The target is a PilZ domain-containing protein from Hyphomicrobiales, possibly just one domain of it.

Target sequence: MEPARTPVERRLSNRTRCSHLAEIKIGANVTIHAIVKDLSGGGAKIQLPRDAWMPRSFVLSIPDKLLYQQAICRWRRGDFAGLEFVADQP

The binder was a 117-residue nanobody, numbered sequentially along its chain, as is the target.

Starting design: DVQLVESGGGVVQPGGSLRLSCVASGYTSGFFFMGWYRQAPGKEREKVAHIISDGDTYYADSAKGRFTISRDESKNTVYLQMNSLRPEDTAAYYCRAIFRLYIRDYWGQGTLVTVSS

Modelled complex:
């Protein structure tokens, strides 16, 4: 089992510019869409309307990458938000 | 309400070309995301390509170099130009759109593409 990445390692990972459609799953029945503009092993920058509600913690789904990651919103500025991925826990 | 209508499907020989169109109507705000998906018999639906409101595009590996997504902003229409078609491209092709609210997505009813020798 590989150890979870630290916040520093996540921020030092190479970032890839992209335009992936992402889903923010809130409970069983609510899905909000966003675009991933920047993706690394430790986090992402996403675009969604500045007035759209978004929780601080959620599962981020990126179907194009087959990625399903617990994420924490670290900052929100304009139509963008910065996310940190939390390592999977059993 | 929003409606998406696909057209342009048909039967072509391998190596041929088709241009699919998706016309969106019934919405009053700009689009956020429009994309093409396909589903072959016995397979899961997969994304082929998309274009977002800033013009950025994405292509699945199976489509890169052969398919081109584009948009006519004045007509709320998205196109998929498919060149060098192969039998494995045979599928129902669906248009998907997400508009300014970012909450609800919409799907068209599909257009059938058959590539046969």

The site lay mostly on the target's strands, around H20, L21 and the stretch from T31 to K37, bordered by loop residues S19, P49 and A52 and by helical D64. All structures and binding outcomes here were computed, and none was measured experimentally.

## Step 1: R96K

The binder's R96, in CDR3, only grazed the target's L21, E23 and H33. With R96K, affinity was predicted to fall. Lysine brushed L21 alone, suggesting that positive charge could not substitute for arginine's reach and broad guanidinium group.

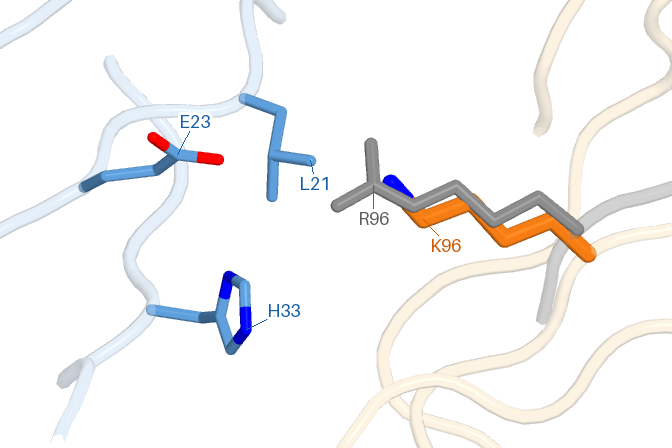
R96K near the target's L21, E23 and H33, with the old side chain gray, the new one orange and target residues blue. Only one of the repeated predictions is pictured each time, with dashes for its possible hydrogen bonds; a bond that most other predictions lack is treated as absent in the text.

## Step 2: F33A, I52L, I98A

The binder's F33 (CDR1) rested on the target's L21, I52 (CDR2) on I35, and I98 (CDR3) on L21 and H33. Carrying F33A, I52L and I98A, the nanobody was predicted to bind far more weakly. No reliable pose emerged. The alanines probably uncovered L21, though no change was tested alone.

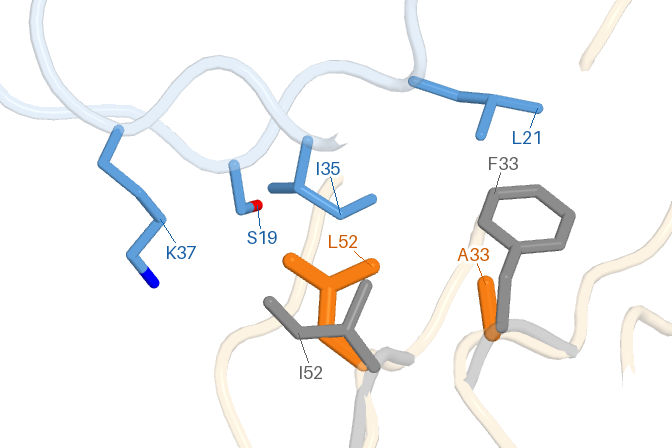
I52L and F33A near the target's L21 and I35.

## Step 3: R96T

R96T put a short, neutral side chain where the binder's arginine skimmed the target's L21, E23 and H33. It left a weaker predicted binder, with no dependable pose. As with lysine, lost reach may have mattered, although such light contacts explain little.

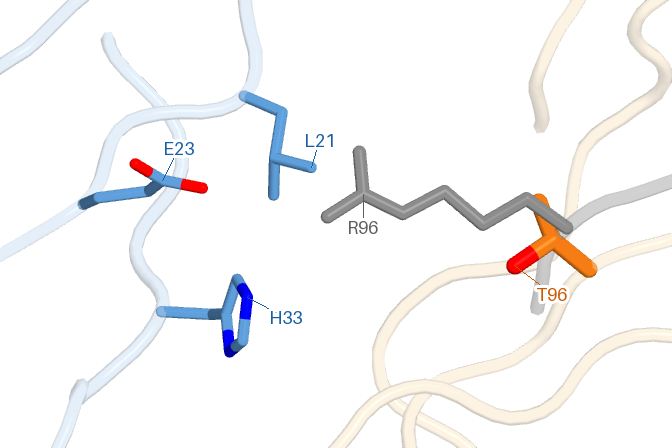
R96T beside the target's L21, E23 and H33.

## Step 4: F32V, I52E, Y58K

The binder's F32 (CDR1) lay across the target's H33, A34 and I35, I52 met I35, and Y58 (CDR2) leaned on H20 and D64. In the F32V, I52E, Y58K variant, the modelled hold was much weaker, and the binder could not be placed with confidence. Shrinking a ring and putting charge against I35 were both plausible costs.

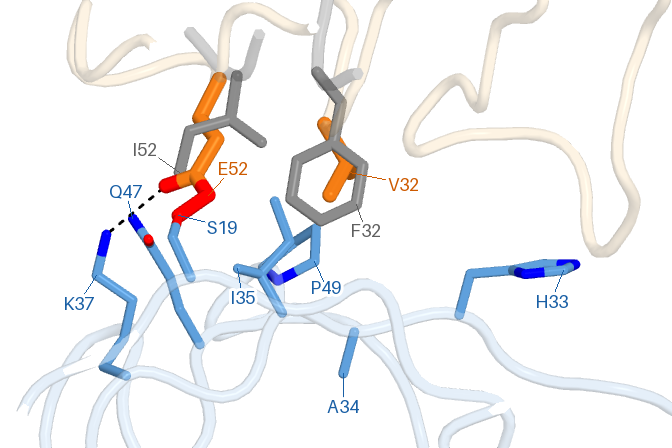
F32V and I52E near the target's H33, A34 and I35.

## Step 5: F32L, T57A, Y58R

Here F32L, T57A and Y58R replaced the binder's ring over target residues H33 to I35, a CDR2 threonine grazing S19, and the tyrosine against H20 and D64. The computed interaction was badly undermined, leaving no trustworthy pose. Losing both aromatic rings may have been responsible.

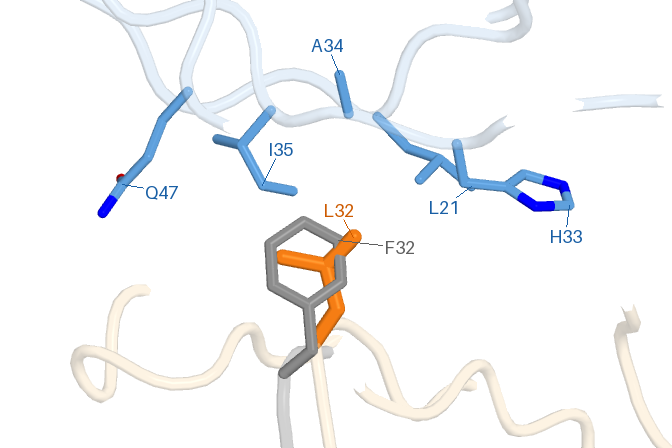
F32L beside the target's H33, A34 and I35.

## Step 6: F32L, D54L, R100G

Besides F32 on the target's strand, this step involved the binder's D54 (CDR2), salt-bridged to the target's K37, and R100 (CDR3), which brushed P49. With F32L, D54L and R100G, expected affinity dropped sharply, and the pose was unresolved. Leucine cannot pair with lysine, and glycine may have loosened CDR3, but their shares were unknown.

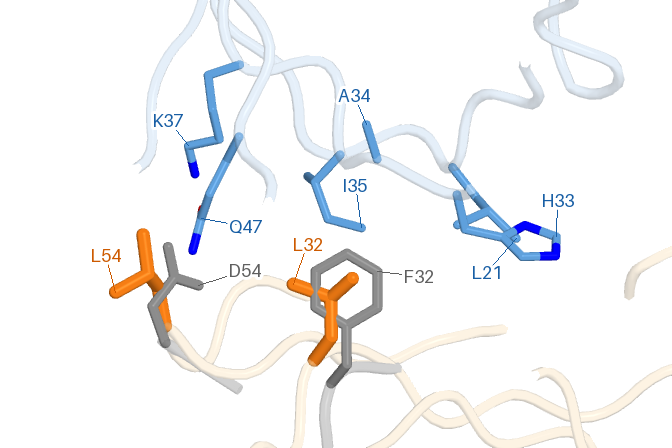
F32L and D54L near the target's H33, I35 and K37.

## Step 7: F32L

F32L was now made alone, where the binder's ring covered the target's H33, A34 and I35. Carrying it, the nanobody was predicted to be weaker than the best design so far. Leucine kept only I35, so spanning this strand seemed to take a broad, flat side chain as well as hydrophobicity.

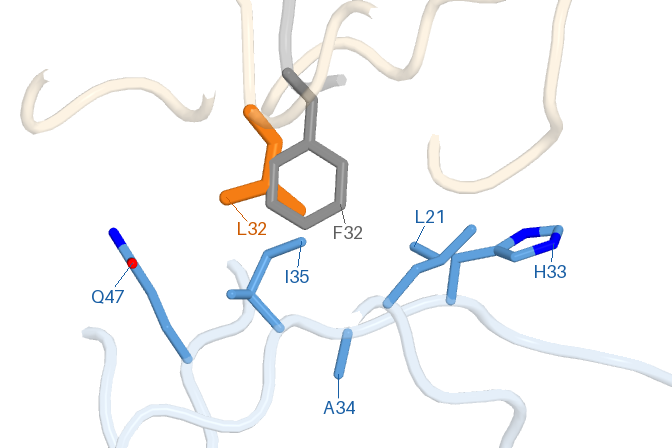
F32L against the target's H33, A34 and I35.

## Step 8: D56N

The binder's D56, in CDR2, also formed a salt bridge with the target's K37. D56N left the binder weaker in the prediction. Asparagine only grazed K37, while the binder's F32 lost the target's H33 and Y58 lost D64. Since the two side chains are similar in size, the missing charge was the likely cause.

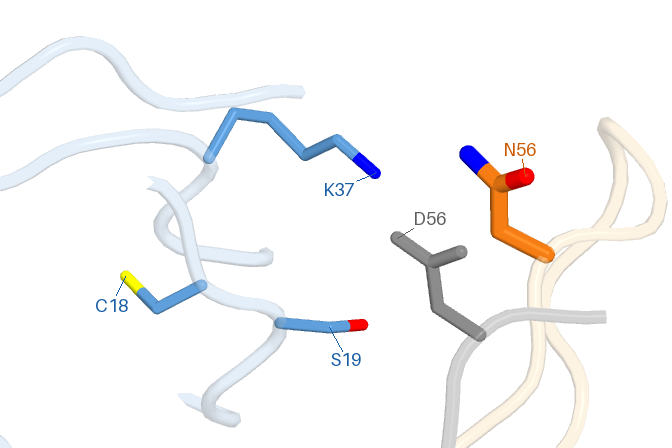
D56N near the target's S19 and K37.

## Step 9: F33I, H50Q, D54Y

The binder's F33 sat on the target's L21, H50 (CDR2) hydrogen-bonded to S19, including its backbone, and D54 paired with K37. In the F33I, H50Q, D54Y variant, the predicted hold was far weaker. No convincing pose formed, perhaps because packing, hydrogen bonding and charge pairing were disturbed together.

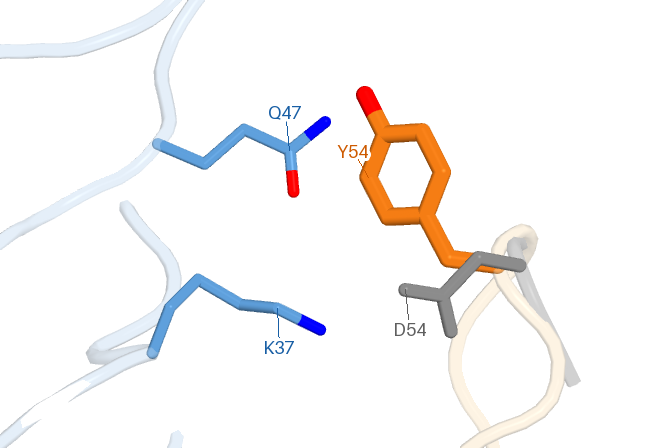
D54Y near the target's K37 and Q47.

## Step 10: Y102R

The binder's Y102, in CDR3, packed against the target's P49 and hydrogen-bonded through its backbone to H33. Y102R undermined the modelled interaction. Arginine found no lasting contact, and the binder's Y58 lost the target's D64. The ring on proline had probably steadied the loop for backbone pairing.

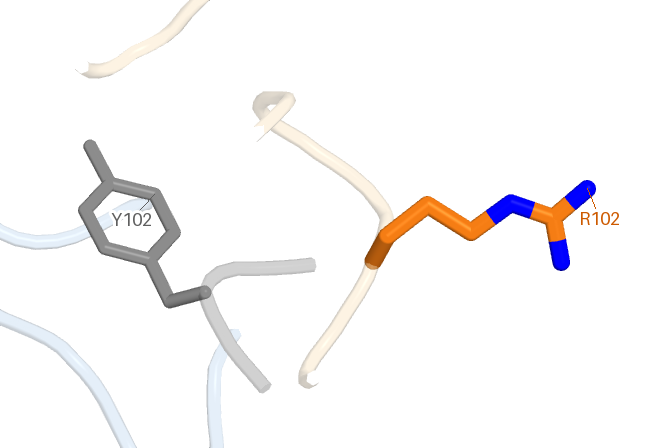
Y102R, with the old binder laid onto the new pose and no target residue close enough to draw.

## Step 11: I52F, L101Y, I103E

The binder's I52 touched the target's I35, while in CDR3, L101 had no stable contact and I103 made a backbone hydrogen bond to H33. With I52F, L101Y and I103E, predicted affinity rose, and all three were carried forward in the best design so far.

F52 spread over the target's S19, H20, L21 and I35. Y101 packed against I32, P49 and A52 and paired its backbone with H33, much as Y102 had done. E103 only grazed H33, and Y58 lost D64. The added aromatic surface probably helped, though this step could not divide the credit.

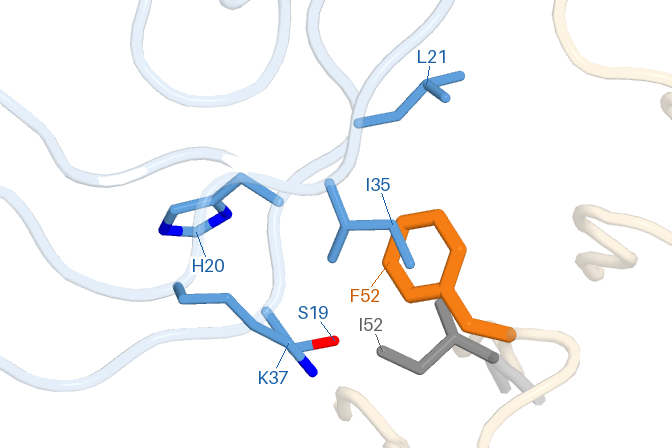
I52F among the target's S19, H20, L21 and I35.

## Step 12: Y101M

The binder's new Y101 lay against the target's I32, P49 and A52, its backbone bonded to H33. Carrying Y101M, the nanobody was expected to bind less well. Methionine kept the backbone bonds and packed on H33, L48, P49 and A52, while the binder's Y102 took up I32. The contacts hardly explained the loss, though a rigid ring may fit better than a flexible chain.

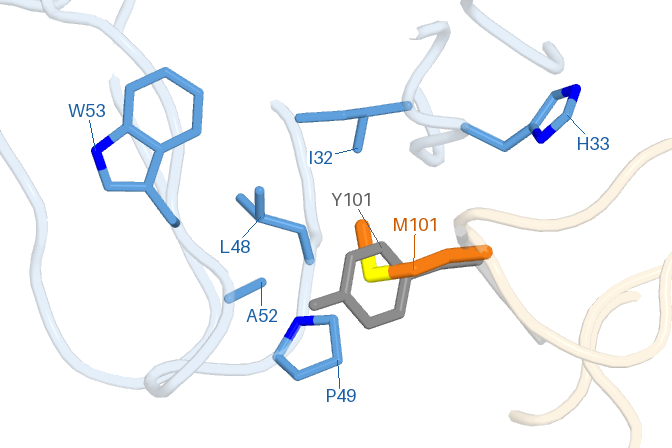
Y101M near the target's I32, H33, P49 and A52.

## Step 13: Y58S

By now the binder's Y58 packed only against the target's H20. Y58S left a stronger predicted binder and was kept in the best design so far. Serine merely brushed the target's S19, but the binder's D56 gained a hydrogen bond to that residue. Removing bulk may have let CDR2 settle closer.

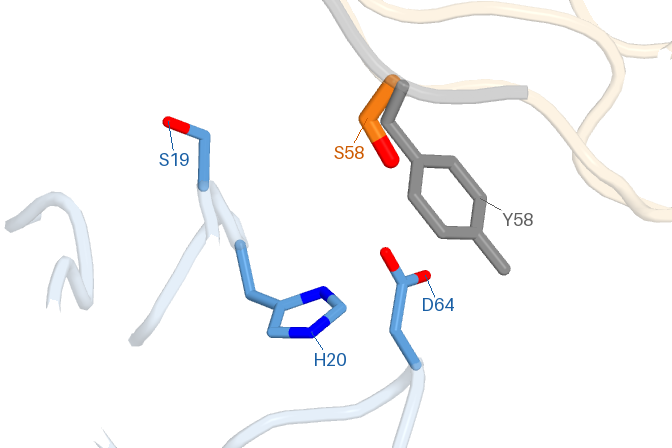
Y58S near the target's S19, H20 and D64.

## Step 14: F32L, F52T, Y101G

The binder's F32 covered the target's H33 to I35, F52 covered H20, L21 and I35, and Y101 met I32, H33, P49 and A52. In the F32L, F52T, Y101G variant, the computed hold was far weaker. The pose moved: L32 kept only I35, T52 reached S19 and I35, G101 disengaged, and D56 lost its hydrogen bond to S19. The smaller residues apparently could not fill in for the rings.

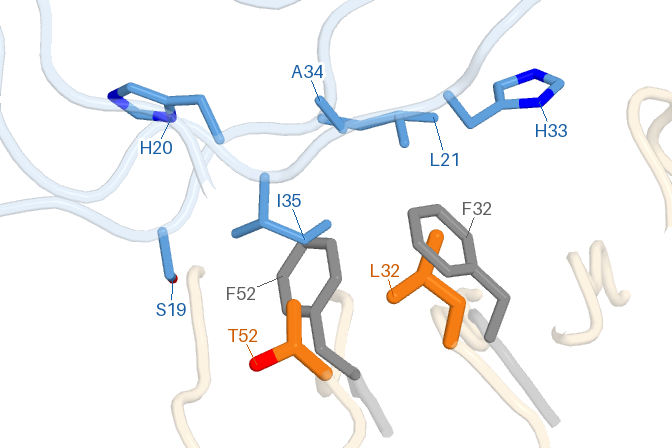
F32L and F52T near the target's L21, H33 and I35.

## Step 15: Y101G

Y101G alone removed the binder's side chain from the target's I32, P49 and A52. This severely undermined the predicted interaction. Glycine made no persistent contact, losing even the backbone pairing with H33. Since methionine had preserved that pairing, a large nonpolar side chain probably held the backbone in place.

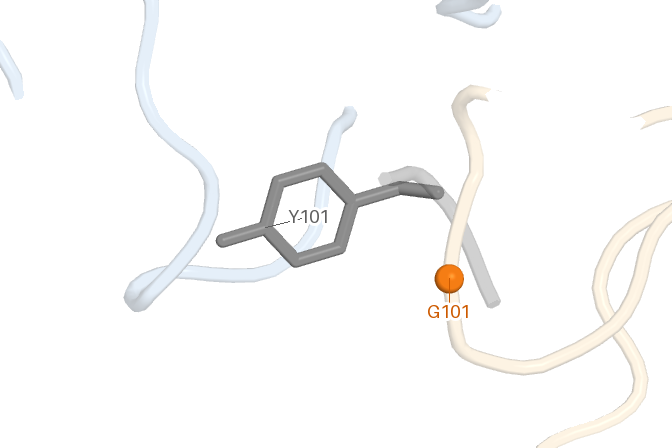
Y101G, with the old binder laid onto the new pose and no target residue within drawing range.

## Step 16: F33V, F52I, Y101D

The binder's F33 and F52 shared the target's L21, F52 also covered H20 and I35, and Y101 sat by I32, P49 and A52. With F33V, F52I and Y101D, modelled affinity fell steeply. In a shifted pose, V33 skimmed L21 and I35, I52 kept only I35, and D101 came away. The binder's H50 and Y102 picked up some packing, apparently too little, and aspartate probably suited the nonpolar patch poorly.

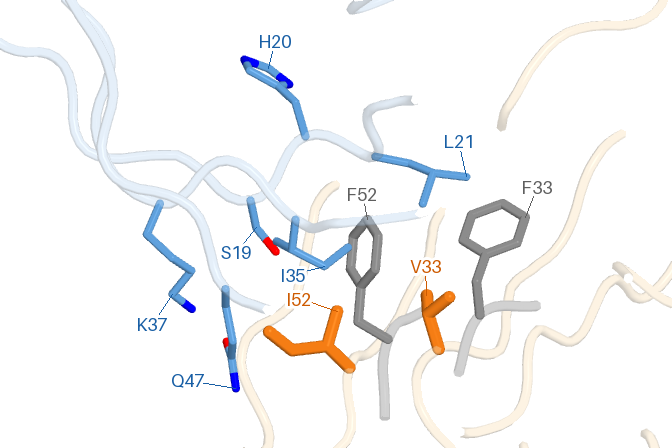
F52I and F33V near the target's H20, L21 and I35.

## Step 17: F32V, D54E, S58N

The binder's F32 spanned the target's H33 to I35, D54 paired with K37, and S58 brushed S19. Carrying F32V, D54E and S58N, the nanobody was predicted to be much weaker. V32 lost steady contact, E54 traded K37 for a hydrogen bond to Q47, and N58 grazed S19 and H20. Y101 also rearranged, and D56 lost its bond to S19. Glutamate may have been too long for the salt bridge, though it was not tested alone.

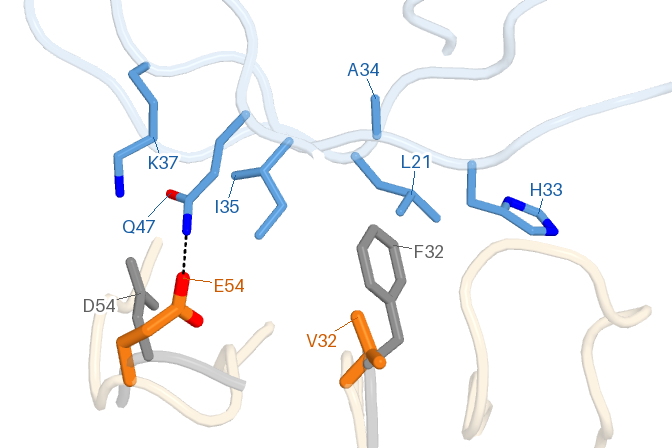
F32V and D54E near the target's I35, K37 and Q47.

## Step 18: E103Q

In the best design so far, the binder's E103 made a backbone hydrogen bond to the target's H33. E103Q left a weaker predicted binder. The pose shifted, Q103 only skimmed I32, H33, P49 and A52, and Y101 lost I32, P49 and its backbone pairing. A new salt bridge from the binder's R100 to the target's D79 did not compensate. Glutamate may have helped position the loop, though the contacts did not show how.

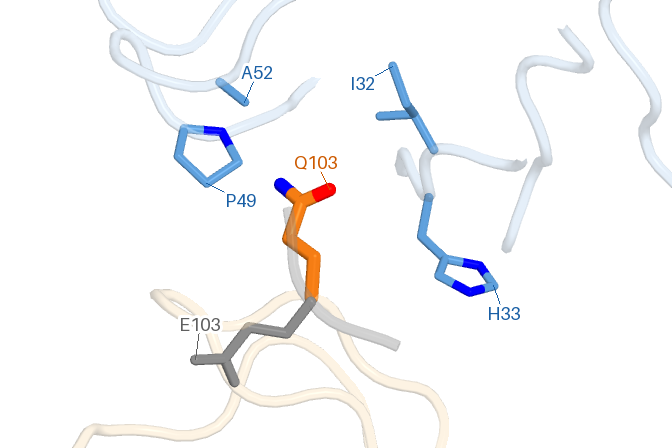
E103Q near the target's I32, H33, P49 and A52, with the old binder laid onto the new pose.

## Step 19: F32H, S53T, Y102L

The binder's F32 lay over the target's H33 to I35, S53 (CDR2) had no regular contact, and Y102 now only brushed T31 and I32. F32H, S53T and Y102L together greatly undermined the computed interaction. The pose moved, H32 kept only I35, and neither T53 nor L102 engaged. F52 lost L21, and Y101 lost I32 and its backbone pairing. Histidine's smaller, polar ring may have been a poor substitute, but Y102L could also have unsettled CDR3.

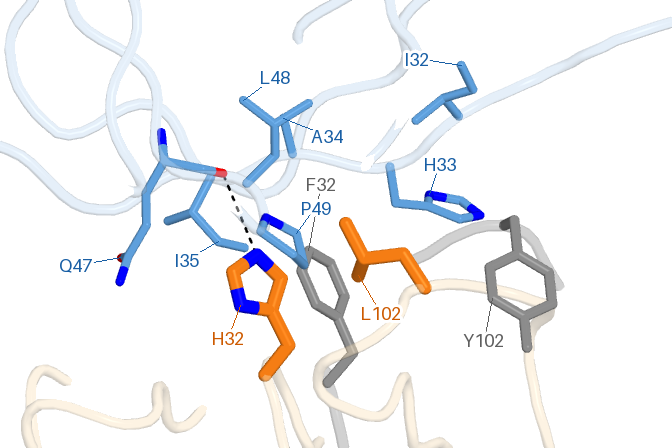
F32H and Y102L near the target's I32, H33 and I35.

## What this target wants

The best design overall came from step 13 and carried I52F, Y58S, L101Y and I103E. It was predicted to bind far better than the start, with moderate confidence in the modelled interface.

Final design: DVQLVESGGGVVQPGGSLRLSCVASGYTSGFFFMGWYRQAPGKEREKVAHIFSDGDTSYADSAKGRFTISRDESKNTVYLQMNSLRPEDTAAYYCRAIFRYYERDYWGQGTLVTVSS

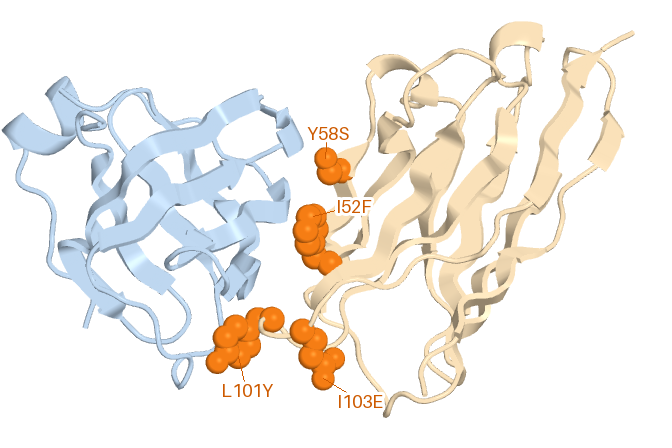
The final complex, with the target pale blue, the binder pale orange and side chains that differ from the start as orange spheres.

The predictions favored aromatic rings over the target's strands: the binder's F32 across H33 to I35, F52 over H20, L21 and I35, and Y101 against I32, P49 and A52, with its backbone paired to H33. Single changes supported F32 and Y101. The evidence for F52, and for F33 and I98 on L21, came only from combined changes.

Around that core, they favored aspartates at binder positions 54 and 56 facing the target's K37, a small serine at 58, arginine at 96 and glutamate at 103. The framework's K47 paired with the target's D64 but was never varied. The things to avoid, on these predictions, were shrinking the core rings, neutralizing D56 or E103, and assuming that a lightly touching residue such as R96 was free to change.